# A nanobody against a monooxygenase's β-strands

How does a binder meet a surface where charged side chains alternate with greasy ones, and where backbone groups also want hydrogen-bond partners? Covering any polar group costs it the water that satisfies it. That is the problem on our target, an antibiotic biosynthesis monooxygenase from unclassified Gammaproteobacteria.

The target: MTVVLEGYIRVPPNEIKTLRYKLQAHIEQTLDEESCLAFEVTQDDHDPGVFHVFEKFVDEEAFNAHQARIKVSEWGAVSKNVIRFYCKRREA

The starting nanobody: QVQLVESGGGSVQAGGSLRLSCAASGSTSSISVMGWFRQAPGKEREGVAALAISKDFTYYADSVKGRFTVSLDNAKNTVYLQMNSLKPEDTALYYCAAQDSDDDETIFDPDDAYWGQGTQVTVSA

Predicted complex (target, then binder):
């Protein structure tokens, strides 16, 4: 069963410029993972600090491995003040 | 340990409004995420809206953005769903859900949640 995350992140107003740059690198690194089926991030049309996130992984183990890698990654280190909220689901 | 009781469902014509309530009781001090799910006949349960309590952050499904608002009354341990501009496709059994999540992972996982019994919302054309 594939794992899907869908939700939002909120970046502090004073960090938006810097984190947009770092976020692009994070997206590219995540898409290089063979177990990542989708990783989409789109800035909200009305709130420049809000980014919509859609992620899809081949299975639960792939998702858990990705989460572990993020915790020790550059993105993990620089995004400590980002508020995250995702809904997780499983799809066949 | 945690009990969730939904109320406020009912029948309304398209374009109308309803406000759902979900009162939480029991061992609620560890609850950090509350949300709303819905299930229409013959369809899978889908997430509608959620709120990360300690982070004051909300999530909405694309189908309800701009029409629905989730909010919390901390004094009453009650989460609300204000539903405006209702459409017939919003007809469903609406469930409240709650779960723990740690600060590093604000991920609402329906397999680990406490669930209410649901309240019916019916929107007629």
């Amino acid at each position: 069963m594939t794992v899907v995350l869908e939700g939002y992140i909120r970046v502090p107003p004073n960090e938006i410029k810097t984190l947009r740059y770092k976020l692009q690198a994070h997206i590219e690194q995540t898409l290089d993972e063979e177990s990542c089926l989708a990783f989409e991030v789109t800035q909200d049309d009305h709130d420049p600090g809000v980014f919509h996130v859609f992620e899809k992984f081949v299975d639960e183990e792939a998702f858990n491995a990705h989460q572990a890698r993020i915790k020790v990654s550059e993105w993990g280190a620089v995004s400590k003040n980002v508020i995250r909220f995702y809904c997780k689901r499983r799809e066949a | 340990q945690v009990q969730l009781v939904e109320s406020g469902g009912g029948s309304v014509q398209a374009g109308g409004s309803l406000r759902l309530s979900c009162a939480a009781s029991g061992s609620t001090s560890s609850i950090s995420v509350m949300g709303w799910f819905r299930q229409a006949p013959g369809k899978e349960r889908e997430g509608v809206a959620a709120l990360a309590i300690s982070k004051d952050f909300t999530y909405y499904a694309d189908s309800v953005k701009g029409r629905f608002t989730v909010s919390l009354d901390n004094a009453k341990n009650t989460v609300y769903l204000q539903m405006n501009s209702l459409k017939p496709e919003d007809t469903a059994l609406y469930y409240c859900a709650a779960q723990d999540s740690d600060d590093d992972e604000t991920i609402f996982d329906p397999d680990d949640a406490y669930w209410g019994q649901g309240t019916q919302v019916t929107v007629s054309a």

Every structure and ranking here comes from computer prediction, with nothing measured at the bench. Numbering is sequential along each chain, without antibody conventions.

At the start, the binder's CDR2 loop lies over target Tyr8, Ile83 and Phe85, while CDR3 runs alongside target Tyr86 through Arg90. We build each mutant on the running best and compare it with that design.

## CDR3 beside the target strand

We begin in CDR3 with D109L, which ranks lower. The binder's Asp109 rests against target Lys88 and forms salt bridges with both Lys88 and Arg90. Leucine has no charge to offer them, and the mutant yields no reliable docked structure.

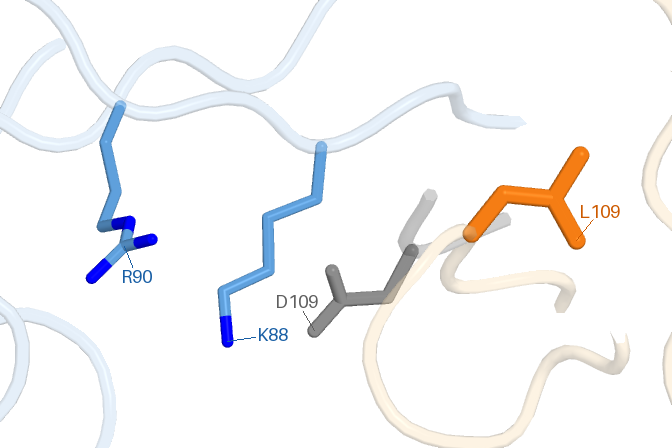
D109L near target Lys88 and Arg90, with the old side chain gray, the new one orange and target residues blue. In every panel, a dashed line is a polar contact in that particular model; a bond that most other predictions lack is treated as absent in the text.

I107F, in the same loop, also ranks lower. The binder's Ile107 nestles against target Tyr86 and Lys88. Phenylalanine is hydrophobic too, but its ring may be too bulky here; without a trustworthy pose, that remains a guess.

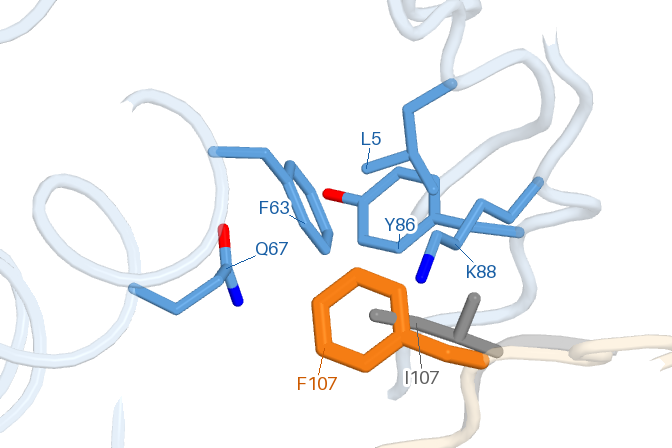
I107F among target Leu5, Phe63, Gln67, Tyr86 and Lys88.

With E105Y, the ranking is essentially unchanged. The binder's Glu105, in CDR3, only grazes target Gln67, whereas tyrosine leans on target Arg84. A new contact need not be an improvement, and we keep glutamate.

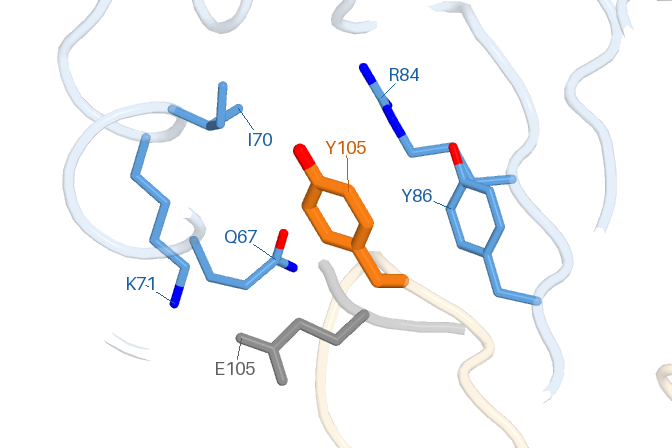
E105Y with target Gln67, Arg84 and Tyr86 nearby.

D109Q ranks lower. Glutamine can hydrogen-bond, but it cannot replace aspartate's salt bridges to target Lys88 and Arg90, and its placement is uncertain. Polarity alone seems insufficient.

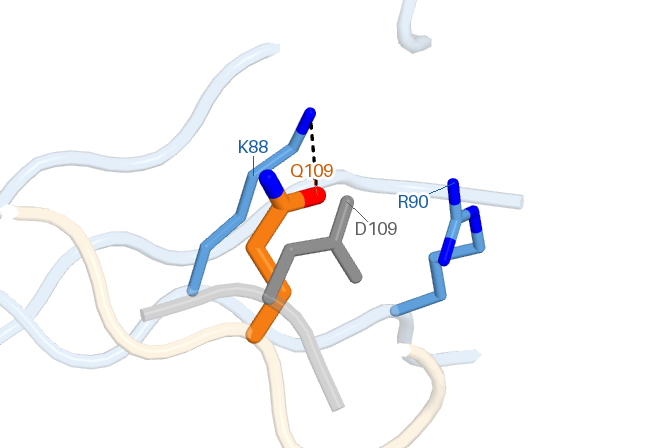
D109Q beside target Lys88 and Arg90.

## CDR2 and CDR3 across the strands

In CDR2, Y59H ranks higher and becomes the running best. The binder's Tyr59 touches target Glu6, Gly7, Phe85 and Cys87; histidine instead meets target Tyr8. A smaller ring may let the loop settle more comfortably, although histidine's partners vary in later models, so the contacts offer no firm explanation.

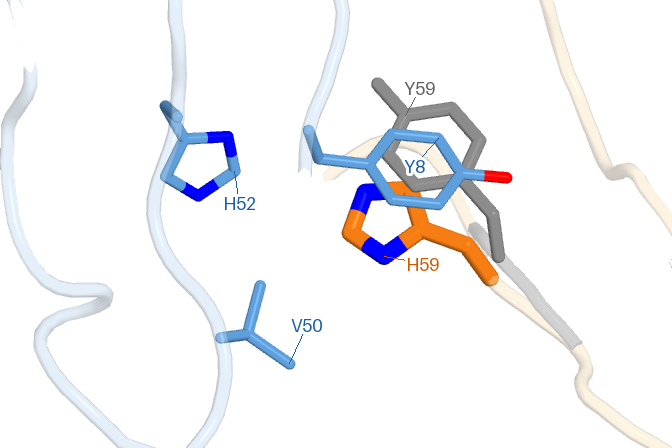
Y59H near target Tyr8, Val50 and His52, with the old binder overlaid on the new pose.

Back in CDR3, I107L ranks lower. Isoleucine here contacts target Leu5, Tyr86 and Lys88, while the leucine mutant cannot be placed with confidence. The two are isomers, so shape probably matters: isoleucine branches next to the backbone, which suits an extended strand.

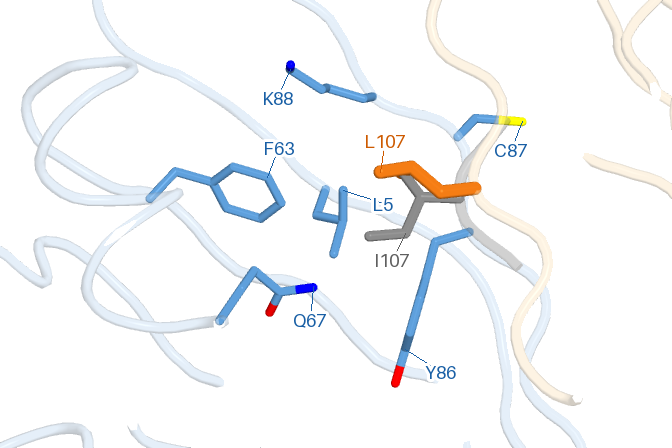
I107L surrounded by target Leu5, Phe63, Tyr86 and Lys88.

D109K ranks far lower. Where aspartate pairs with target Lys88 and Arg90, lysine would bring another positive charge. No dependable pose emerges, but repulsion on top of lost attraction would explain the larger drop.

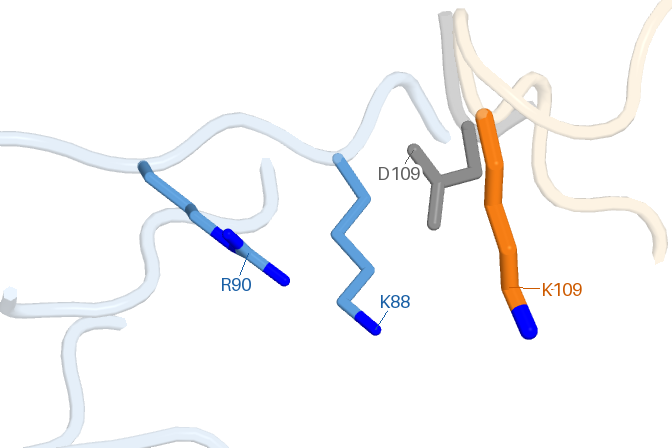
D109K next to target Lys88 and Arg90.

D102G leaves the ranking about level. Neither aspartate nor glycine at this CDR3 position makes a lasting contact with the target, so there is apparently little to gain or lose. Asp102 stays.

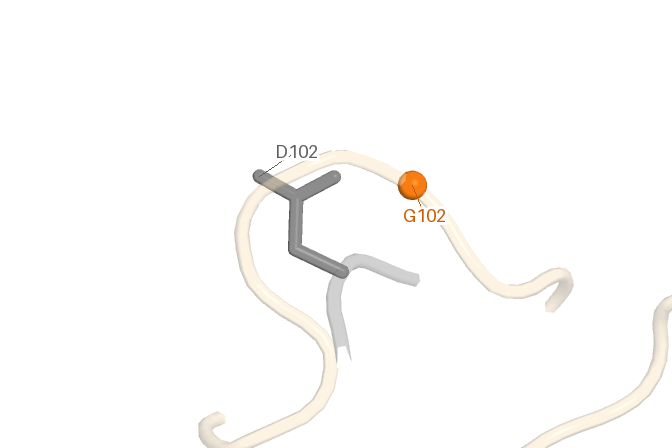
D102G with the old binder overlaid on the new pose and no target residue close enough to draw.

K55Y, in CDR2, ranks higher, and we carry it forward alongside His59. Both lysine and tyrosine lie against target Ile83, and a broad ring plausibly covers that hydrophobic side chain better than a flexible, charged chain. The gain comes even though binder Ala50 loses touch with target Phe85.

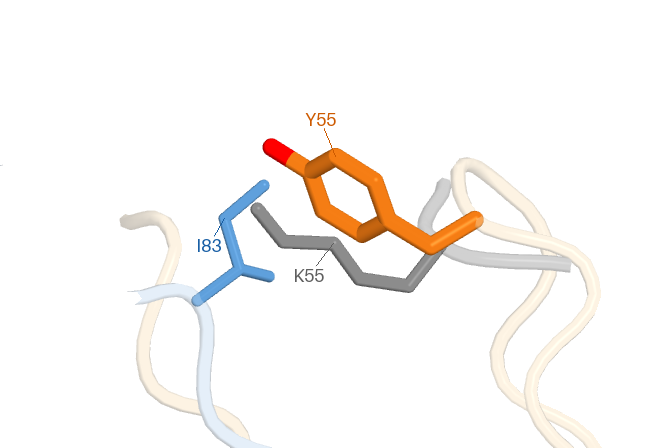
K55Y at target Ile83, with the old binder overlaid on the new pose.

Nearby, F57Y ranks lower. The binder's Phe57 sits against target Tyr8, Arg10 and Phe85; tyrosine keeps the aromatic neighbors but loses Arg10. The added hydroxyl may be awkward to accommodate in this packed spot.

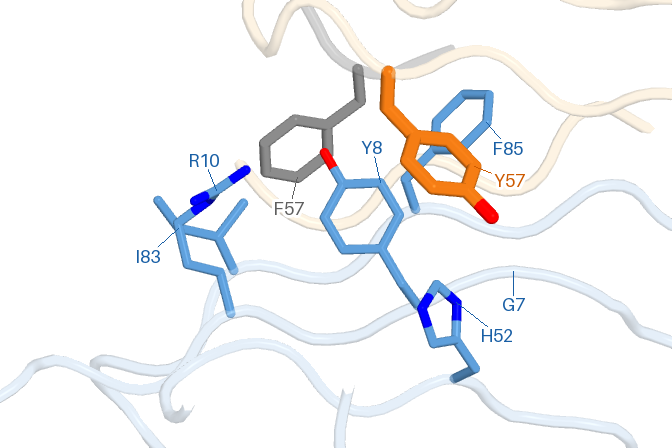
F57Y among target Tyr8, Arg10, Ile83 and Phe85.

## Around target Cys87, Lys88 and Arg90

D109E keeps the charge, yet ranks lower. Aspartate bridges target Lys88 and Arg90, despite the like charge of target Glu60 nearby. Glutamate retains Lys88 but loses Arg90, and binder Asp111 stops packing against that arginine. So this position seems to need the right length as well as the right charge.

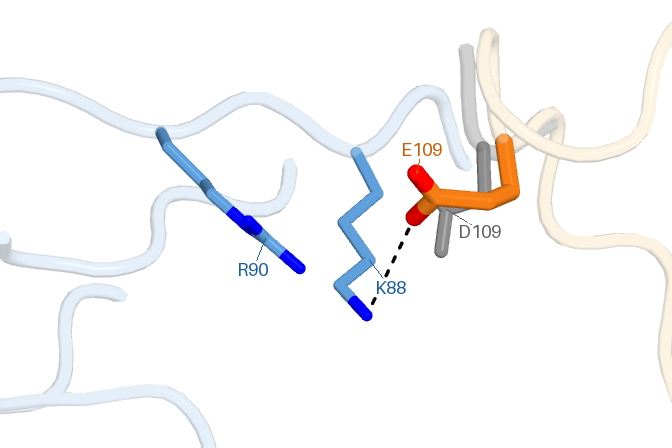
D109E with target Lys88 and Arg90.

The CDR3 pair F108V and P110W ranks far lower. The binder's Phe108 covers target Cys87 and makes backbone hydrogen bonds with target Tyr86 and Lys88, while Pro110 just brushes Lys88. The mutant has no credible pose. Losing the ring or replacing the rigid proline could each be responsible, and we cannot separate them.

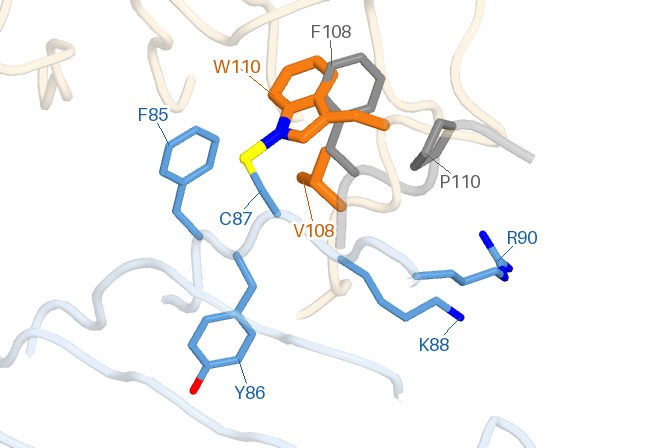
F108V and P110W along target Phe85, Tyr86, Cys87, Lys88 and Arg90.

Combining H59Y with D109P also gives a mutant that ranks far lower. The restored tyrosine keeps histidine's contacts with target Glu6 and Cys87 and adds Phe85. Proline, however, forms no salt bridges and scarcely reaches target Lys88, and binder Asp111 loses its packing and salt bridge with target Arg90. Earlier mutants suggest that both substitutions cost something, in unknown shares.

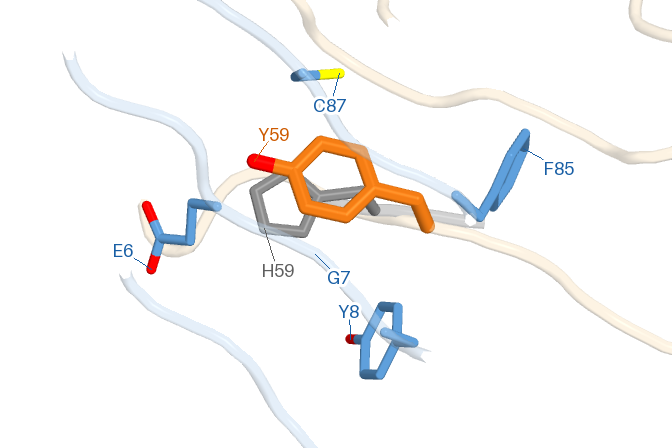
The H59Y substitution near target Glu6, Tyr8, Phe85 and Cys87.

I107L, now with Tyr55 in the binder, ranks far lower. This time we have a pose: leucine keeps target Tyr86 and reaches toward the target's Leu5 and helical Phe63, but gives up Lys88. Again, hydrophobicity seems unable to substitute for isoleucine's shape.

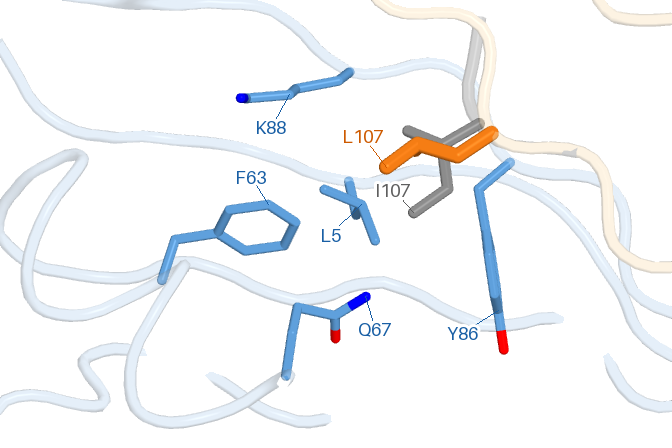
I107L between target Leu5, Phe63, Tyr86 and Lys88.

P110Y ranks lower. In place of proline's glancing contact with target Lys88, tyrosine makes a backbone hydrogen bond to it and packs against target Cys87. But the whole binder shifts. Its Phe37, Ala50 and His59 gain target Cys87, Phe85 and Tyr8, respectively, while its Ala52 and Phe57 leave Phe85 and His59 leaves target Glu6. Proline may help by holding the loop in register.

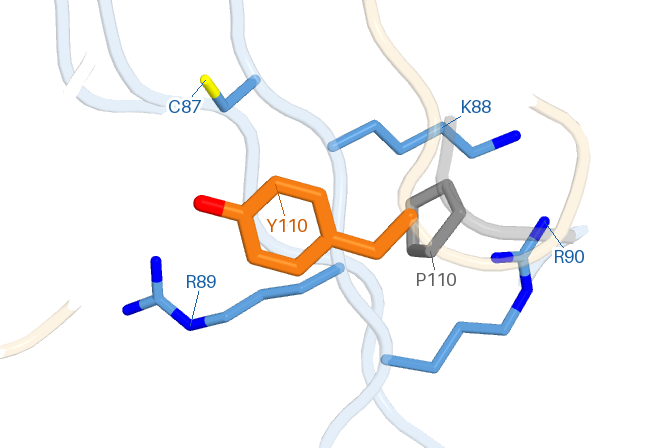
P110Y beside target Cys87, Lys88, Arg89 and Arg90.

## Around target Ile83, Arg84 and Phe85

In CDR2, Y55M ranks lower, although methionine still touches target Ile83. Since tyrosine outranks both lysine and methionine, its advantage probably involves the flat, rigid ring, beyond simply being uncharged.

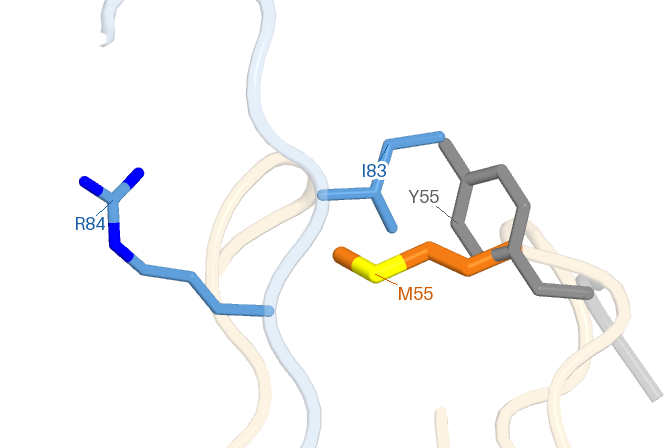
Y55M near target Ile83 and Arg84.

D104Y, in CDR3, ranks higher and joins the running best. Aspartate and tyrosine make the same backbone hydrogen bond with target Arg84, so the contacts do not account for the gain. Perhaps tyrosine, which favors strands more than aspartate does, steadies that pairing.

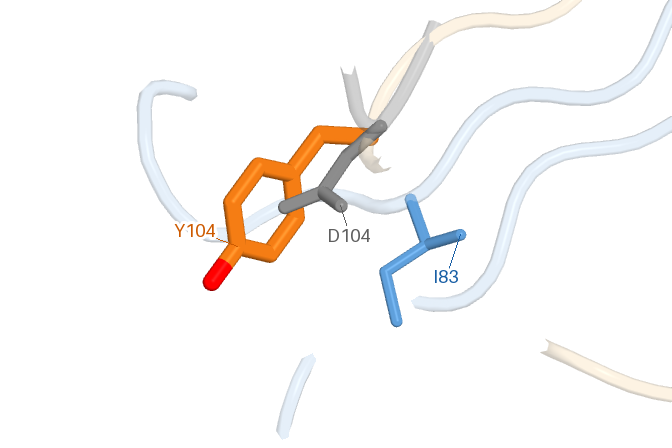
D104Y near target Ile83.

Y104I together with T106I ranks far higher, and we keep both. Binder position 104 still pairs its backbone with target Arg84. Position 106 still pairs with target Arg84 and Tyr86 and lies against Phe85. With the partners unchanged, we can only infer that isoleucines support an extended backbone, and that replacing threonine's hydroxyl suits the nonpolar Phe85 ring. Neither substitution is tested alone, so the credit belongs to the pair.

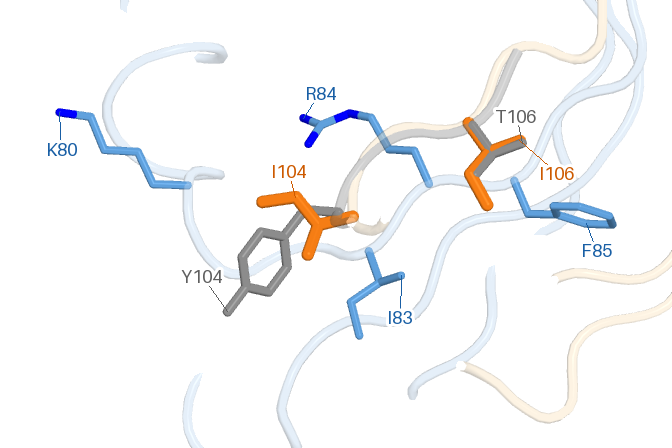
T106I and Y104I alongside target Lys80, Ile83, Arg84 and Phe85.

## What this target wants

That last mutant is the best overall. It carries K55Y, Y59H, D104I and T106I, ranks far higher than the starting nanobody, and has a confidently predicted interface.

The final nanobody: QVQLVESGGGSVQAGGSLRLSCAASGSTSSISVMGWFRQAPGKEREGVAALAISYDFTHYADSVKGRFTVSLDNAKNTVYLQMNSLKPEDTALYYCAAQDSDDIEIIFDPDDAYWGQGTQVTVSA

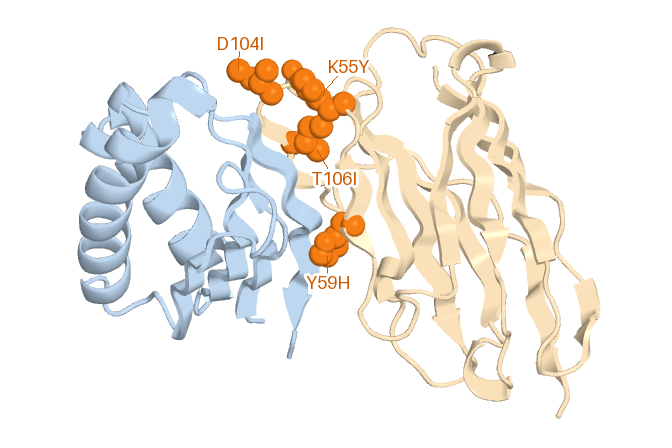
The whole final complex, with the target pale blue, the binder pale orange and the side chains that differ from the start as orange spheres.

The predictions favor a CDR3 that behaves as an extra strand, with binder positions 104, 106 and 108 hydrogen-bonding to the backbone of target Arg84, Tyr86 and Lys88. They favor isoleucine at 104 and 106 as a pair, and at 107, where leucine and phenylalanine both fall short. Phe108 is best left over target Cys87, with proline at 110. Target Lys88 and Arg90 call for a short acidic side chain at 109, supported by Asp111.

In CDR2, the predictions favor tyrosine at 55 against target Ile83, phenylalanine at 57 among target Tyr8, Arg10 and Phe85, and histidine at 59. Binder Val33 and Ala52 complete the nonpolar cover on Phe85, while the substitutions tried at 102 and 105 make little difference.

What the models tell us to avoid is neutralizing, reversing or lengthening Asp109, adding a hydroxyl at 57, and putting a large ring at 110, where even fresh contacts come with a lower ranking.